Side-chain edits in a minibinder against a Salinicola glycoside hydrolase

The target is a glycoside hydrolase from Salinicola, or possibly one domain of it: MLLLLLAGCSTQKAIVTRDDGPAIDGNNLSIDRILVMSAAKDALGTPYRWGGTTPSGYDCSGLVQMAYGKIGISLPRTSNEQFHALDEIDVARPGDLLFFGSGSHATHVGIYMGDRRMIHAPGNGRTVSVSSLDVRYWRKHYLGAAAPAN

The starting design is a minibinder of 92 residues: SYEARFRAMDDDEIEDFLRELLADPEQRELFIRLAREYGGNDDFYEELASIGDLDSLVSTVYAFFFLDDEYDENAEEWFEKMVEIMDALAAQ

Predicted complex (target, then binder):
Amino acid sequence: MLLLLLAGCSTQKAIVTRDDGPAIDGNNLSIDRILVMSAAKDALGTPYRWGGTTPSGYDCSGLVQMAYGKIGISLPRTSNEQFHALDEIDVARPGDLLFFGSGSHATHVGIYMGDRRMIHAPGNGRTVSVSSLDVRYWRKHYLGAAAPAN
Amino acid sequence: SYEARFRAMDDDEIEDFLRELLADPEQRELFIRLAREYGGNDDFYEELASIGDLDSLVSTVYAFFFLDDEYDENAEEWFEKMVEIMDALAAQ
Repeated sequence: MLLLLLAGCSTQKAIVTRDDGPAIDGNNLSIDRILVMSAAKDALGTPYRWGGTTPSGYDCSGLVQMAYGKIGISLPRTSNEQFHALDEIDVARPGDLLFFGSGSHATHVGIYMGDRRMIHAPGNGRTVSVSSLDVRYWRKHYLGAAAPAN
Repeated sequence: SYEARFRAMDDDEIEDFLRELLADPEQRELFIRLAREYGGNDDFYEELASIGDLDSLVSTVYAFFFLDDEYDENAEEWFEKMVEIMDALAAQ
């Protein structure tokens, strides 16, 4: 895996989020986004399992598949396939996907939950959990966001 | 102790520390050996041993031992193991 990224270059993206809905009402999320976030929250504490797509264990992209499956959206199996299958968006809203990795290769994905937090399956030995986007690790490796739901 | 040191560090400082530690082949080998002894998860240490790229190794070690997620009941346990590993390494 190699990265072409130059540390501190103009190519590093900020993680831009907005917690209100797309309209000025500010408080409304679509039912689909609420269902995705609810499904993800129900998975909190589930063990990480590489290759996992079931309640017995999830990997990062398997958690995403499960959550979006609740609203009938079928996403590819791996985080990199998910990243390249979806149109990138500039501003993440609750329910949107956040991708991390290097260059154009995503190695990790999470679901934005609002309040600068994401839910994800972090890795072996850990469980589905909530991470702060203000941690520099996520900012450093951020690739972009996507909105599979309206 | 390493506990106090790590709790005083921000993420950049922790990554710099890990990069210095893991860039030295002798320190890397000792770290992985001690981590196996104190961590007890053979699958994880096979994963660490398979990583040849320093940036990937630093990222994997950081995410495993230092990511302090909410609702992750194991996060503090892994941080404490990191402290034990480093205290043991310093005693060598």

The site on the target includes a loop from Pro122 to Thr127, a strand from Ser129 to Ser132, and a helix bearing Arg136, Tyr137, Trp138 and Lys140. It offers positive charges, aromatic rings and exposed backbone groups. All structures and binding outcomes here are computational estimates, and none has been measured. Each mutant is compared with the baseline, the best design so far, which is initially the starting design.

The first mutant has tyrosine in place of Phe64 and valine in place of Phe66, both in the binder's fifth helix. Phe64 rests against target Asn124 and hydrogen bonds through its backbone to Arg126, which Phe66 only grazes. What the pair does to predicted binding is weaken it. No reliable bound arrangement emerges, and the effects of the two edits cannot be separated.

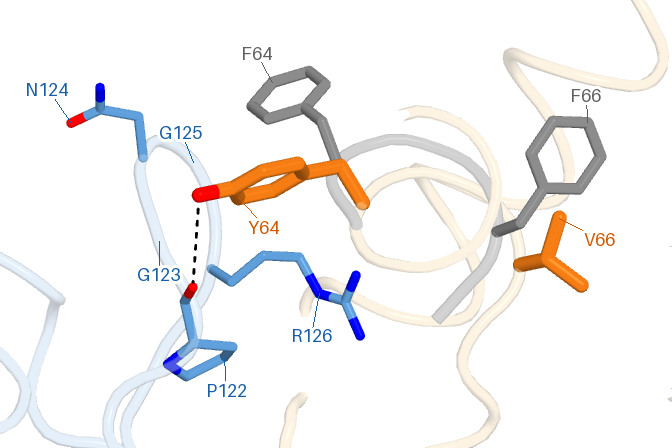
Tyrosine in place of Phe64 and valine in place of Phe66, with old side chains gray, new ones orange and target Pro122 to Arg126 blue. Dashes in these pictures mark polar contacts in a single prediction; the text goes by what most predictions agree on, which may be fewer bonds.

The next mutant has isoleucine in place of Asp69, in the loop after that helix. The aspartate lies along the target strand and hydrogen bonds to His120, Ser129 and Ser131. Against the baseline, isoleucine likely loses on predicted binding. Its contacts are uncertain, but a hydrocarbon side chain cannot form hydrogen bonds, which may explain the loss.

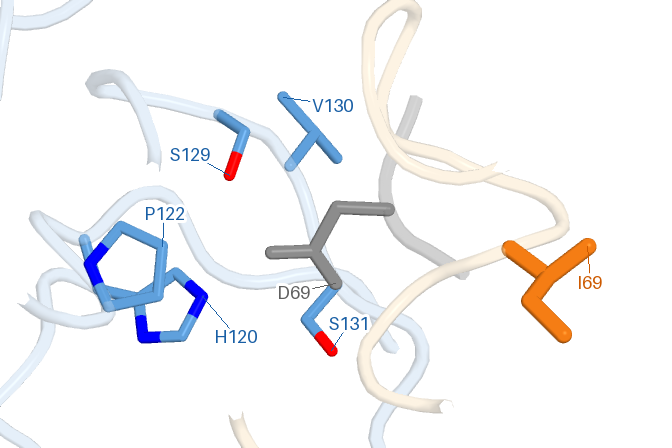
Isoleucine in place of Asp69, overlaid on the earlier pose beside target His120, Ser129 and Ser131.

In the same loop, proline goes in place of Leu67, whose side chain meets target Trp138 and whose backbone hydrogen bonds to Arg126. Here is what proline does to this binder: it lowers the computed affinity. The mutant cannot be placed with confidence. Proline's ring restricts the backbone and may bend the loop away from its partners.

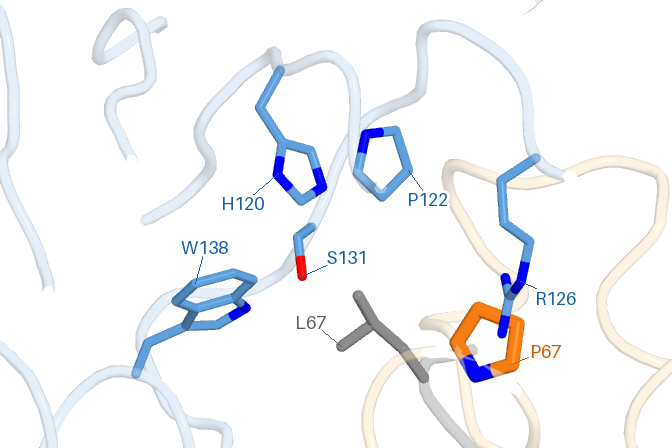
Proline in place of Leu67, overlaid on the earlier pose near target Arg126 and Trp138.

Methionine in place of Tyr71 alters a loop residue that sits against target Leu44 and Val130. The predicted effect is to weaken binding. The new contacts are unresolved, though a flexible chain plausibly covers this nonpolar patch less well than a flat ring.

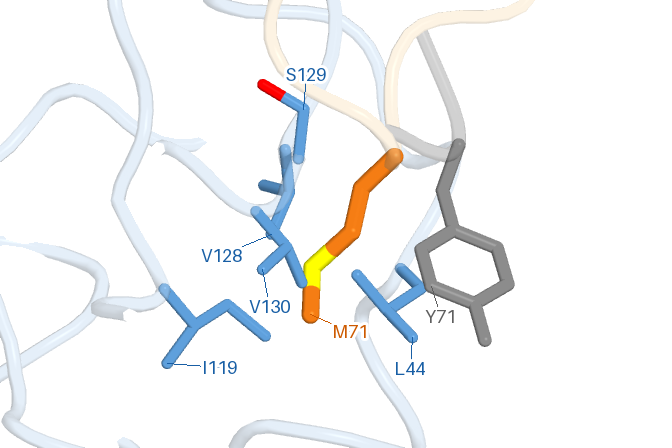
Methionine in place of Tyr71, superimposed on the earlier pose by target Leu44 and Val130.

Another mutant combines tyrosine in place of Asp11 with leucine in place of Asp72. Asp11, in the second helix, hydrogen bonds to the backbone of target Arg136, while Asp72, in the loop, touches target Ser129 and forms a salt bridge with Arg126. Against the baseline, this pair is expected to lose on binding. There is no dependable model of the complex. Removing negative charge near arginines is a plausible cause, but neither edit can be singled out.

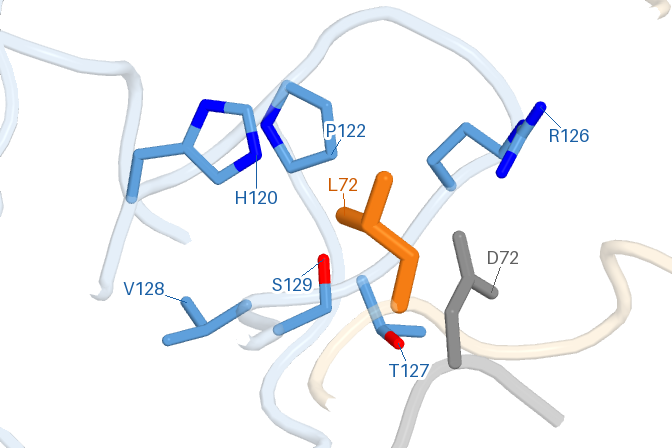
Leucine in place of Asp72, overlaid on the earlier pose near target Arg126 and Ser129.

Threonine in place of Asp69 puts a small polar residue where the carboxylate engages target His120, Ser129 and Ser131. This edit lowers the binder's modelled affinity, and its position on the target is uncertain. Since isoleucine also loses, the position may need aspartate's charge or shape, or may tolerate poorly the branching near the backbone that both replacements share.

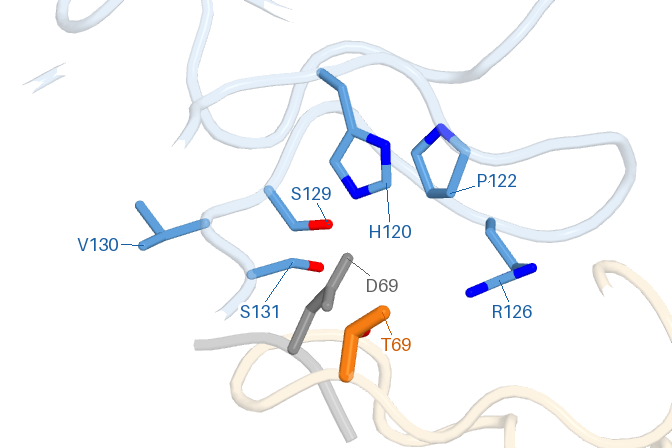
Threonine in place of Asp69, with target His120, Ser129 and Ser131.

Serine in place of Tyr71 retains a hydroxyl at the position facing target Leu44 and Val130, on a much shorter side chain. What it does to computed binding is weaken it. No trustworthy contacts can be read, but together with methionine the result suggests that the broad ring is what matters.

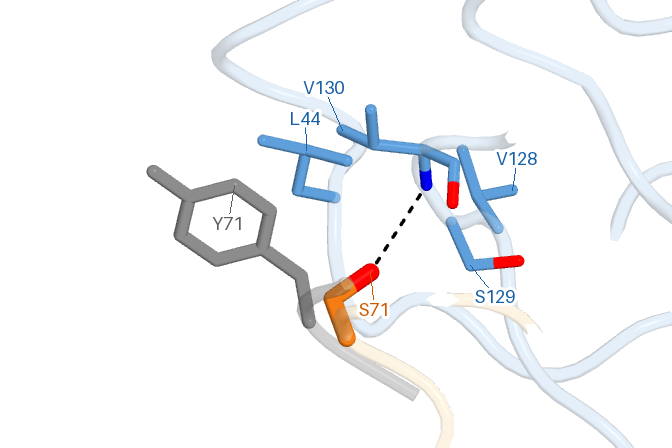
Serine in place of Tyr71, with target Leu44 and Val130.

Next comes phenylalanine in place of Glu70, a loop residue that forms a salt bridge with target Arg117 and pairs backbone to backbone with Val130. Against the baseline, it likely loses on modelled binding. The bound geometry is unclear, so the missing charge and the added bulk both remain possible causes.

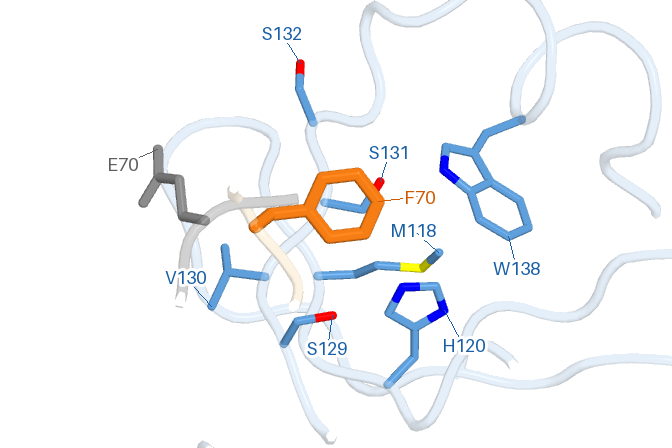
Phenylalanine in place of Glu70, superimposed on the earlier pose along target Ser129 to Ser132.

Threonine in place of Asp72 changes, on its own, the residue that touches target Ser129 and pairs with Arg126. The edit lowers predicted affinity. No convincing complex results, but a neutral side chain cannot keep the salt bridge, an explanation that also fits the earlier mutant with leucine here.

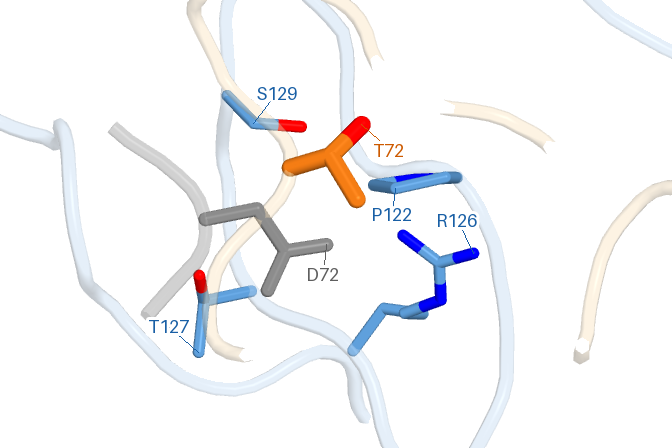
Threonine in place of Asp72, overlaid on the earlier pose beside target Arg126 and Ser129.

The following mutant has isoleucine in place of both Phe44 and Ala63. Phe44, in the fourth helix, just brushes target Asn124, and Ala63, in the fifth, hydrogen bonds through its backbone to target Arg126. What these edits do to predicted binding is strengthen it. Ile63 keeps the backbone bond and now reaches target Tyr137, while Ile44 has no consistent contact in this model. Added nonpolar contact at position 63 is a plausible reason, although neither edit is tested alone. Both pass into the new baseline.

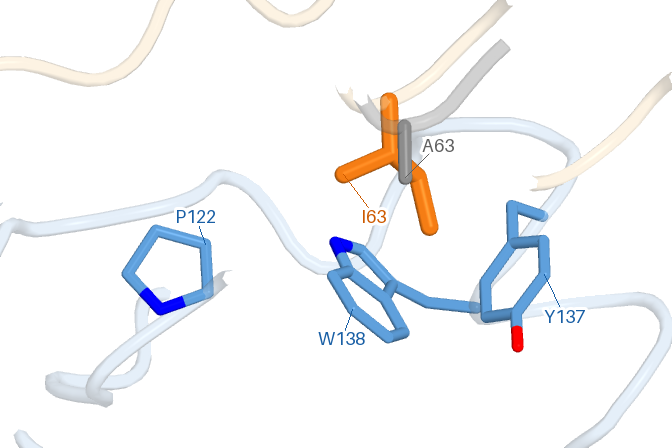
Isoleucine in place of Ala63, with target Pro122, Tyr137 and Trp138.

On this background, proline again goes in place of Leu67, which still contacts target Trp138 and Arg126. Against the new baseline, it likely loses on computed binding. Once more the binder has no clear placement, suggesting that proline suits this loop poorly on either background.

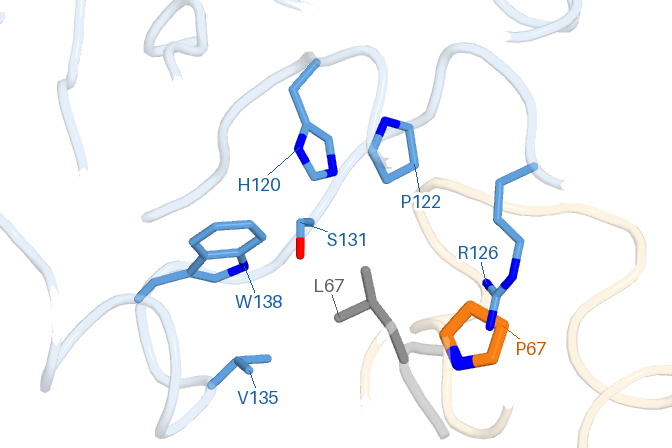
Proline in place of Leu67, overlaid on the earlier pose near target Arg126, Val135 and Trp138.

Phenylalanine in place of Leu67 brings a ring to the same contact with target Trp138. Here is what it does to the binder: it keeps predicted affinity about unchanged. The Trp138 contact and the backbone bond to Arg126 both persist. Elsewhere, binder Glu46 and Glu47 gain contacts with target Trp50 and Tyr48, while binder Asp69 loses its bonds to His120 and Ser129. Either leucine or phenylalanine seems adequate here, and the baseline keeps leucine.

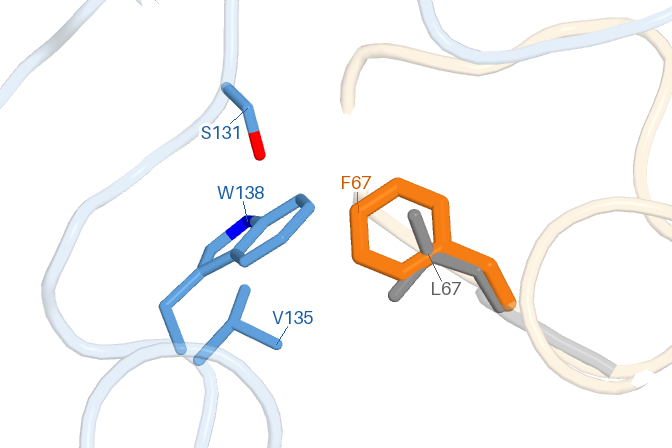
Phenylalanine in place of Leu67 near target Val135 and Trp138, with the old binder overlaid on the new pose.

Serine in place of Phe64 changes the fifth-helix residue that leans on target Asn124 and bonds through its backbone to Arg126. The effect on modelled binding is to strengthen it greatly. Ser64 preserves the Arg126 bond and adds a hydrogen bond to the backbone of Asn124, so a small donor probably fits this loop better than a bulky ring. Farther away, binder Asp11 gains a salt bridge with target Arg136 and binder Glu15 meets target Tyr137 and His141, although Asp69 gives up its bonds to target His120 and Ser129. Serine joins the baseline.

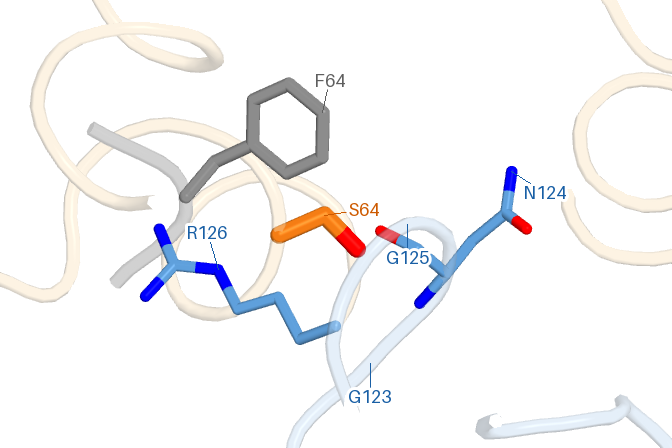
Serine in place of Phe64, with target Gly123 to Arg126.

In the sixth helix, glutamine goes in place of Trp78, which lies against target Gly125 and hydrogen bonds to its backbone. Against the baseline, glutamine likely wins on predicted binding, and by a wide margin. It bonds to the backbone of target Asn124 and touches Gly125 and Arg126, while binder Asp69, Tyr71 and Asn74 gain contacts with target Val135, Ser132 and Arg126, respectively. A slender, flexible amide may let the binder settle more closely around the loop. This edit is also carried forward.

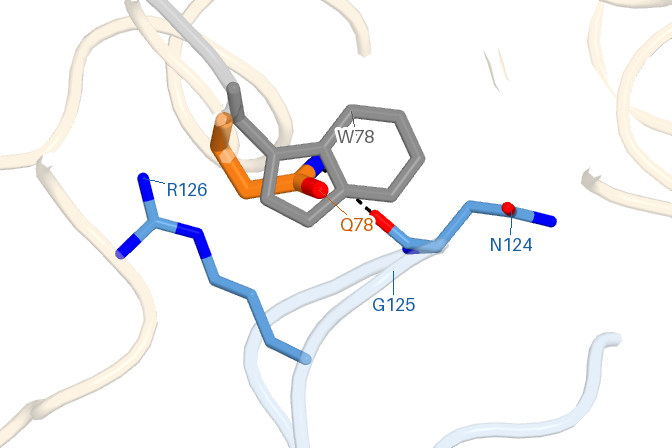
Glutamine in place of Trp78, with target Asn124, Gly125 and Arg126.

Another pair puts tyrosine in place of Phe65 and methionine in place of Asn74. Phe65, in the fifth helix, scarcely reaches target Arg126, whereas Asn74, in the sixth, rests against it. Together the edits leave computed affinity about where it is. Each new residue meets Arg126 much as the old one does, which may explain the tie despite some rearranged contacts around binder Asn41. Neither is retained.

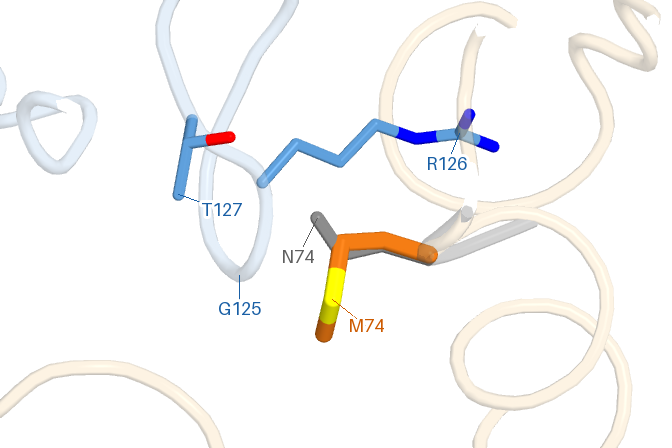
Methionine in place of Asn74, with target Gly125, Arg126 and Thr127.

The next mutant has tyrosine in place of Asp53 and aspartate in place of Ser64. Asp53, in a loop, skims target His105, and Ser64 hydrogen bonds to target Asn124 and Arg126. What the pair does to predicted binding is weaken it severely. The binder shifts, neither new residue holds a contact, and binder Asn41 and Ile44 lose the contacts with target Asn124 that they make in the current baseline. A carboxylate cannot donate a hydrogen bond to a backbone carbonyl as serine can, which makes Asp64 a likely cause, though Tyr53 may contribute.

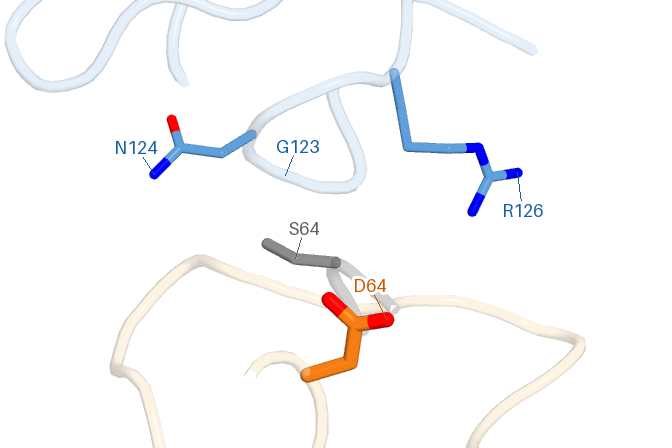
Aspartate in place of Ser64, with target Gly123, Asn124 and Arg126.

Glycine in place of Asp53 removes the side chain that skims target His105. Against the baseline, it likely ties on modelled binding. Gly53 makes no lasting contact, so the aspartate appears dispensable, although this does not establish that a bulky tyrosine is harmless there. The baseline stays as it is.

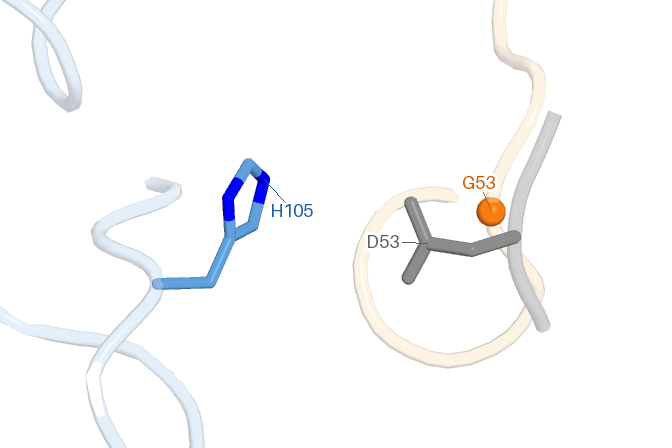
Glycine in place of Asp53, with target His105.

The best design overall carries Ile44, Ile63, Ser64 and Gln78, has a confidently modelled interface, and is predicted to bind far better than the start: SYEARFRAMDDDEIEDFLRELLADPEQRELFIRLAREYGGNDDIYEELASIGDLDSLVSTVYISFFLDDEYDENAEEQFEKMVEIMDALAAQ

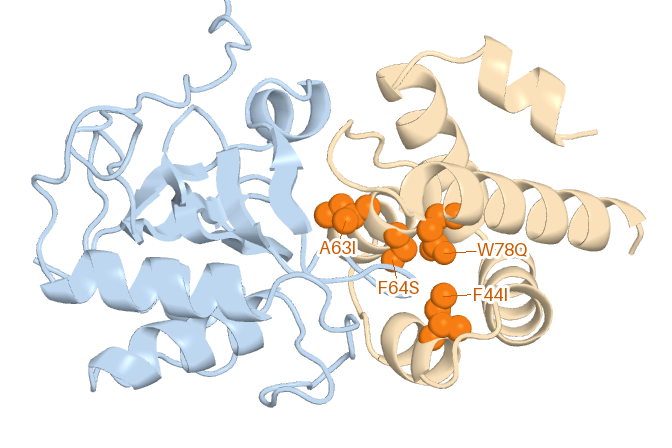
The whole final complex, with the target pale blue, the binder pale orange and side chains that differ from the start as orange spheres.

The predictions favor a binder that fits closely around target Asn124, Gly125 and Arg126. The largest gains come from neutral polar side chains in place of large aromatic ones, serine at binder position 64 and glutamine at 78, both hydrogen bonding to the backbone of Asn124. Target Arg126 is held by the binder backbone at 63, 64 and 67 and by aspartate at 72. Beside it, target Tyr137 and Trp138 appear to suit nonpolar partners: leucine or phenylalanine at 67, and isoleucine at 63, whose benefit is seen only together with isoleucine at 44.

Along the target strand, the predictions favor keeping binder Asp69 and the ring of Tyr71. Glutamate is preferred to phenylalanine at 70, although its starting contacts are absent from the final model. Acidic residues at binder positions 11, 12 and 15 complement target Arg136 and Lys140, while 53, 65 and 74 allow some variation. The edits to avoid are proline at 67, branched neutral residues at 69, loss of the ring at 71 or the charge at 72, and probably a carboxylate at 64.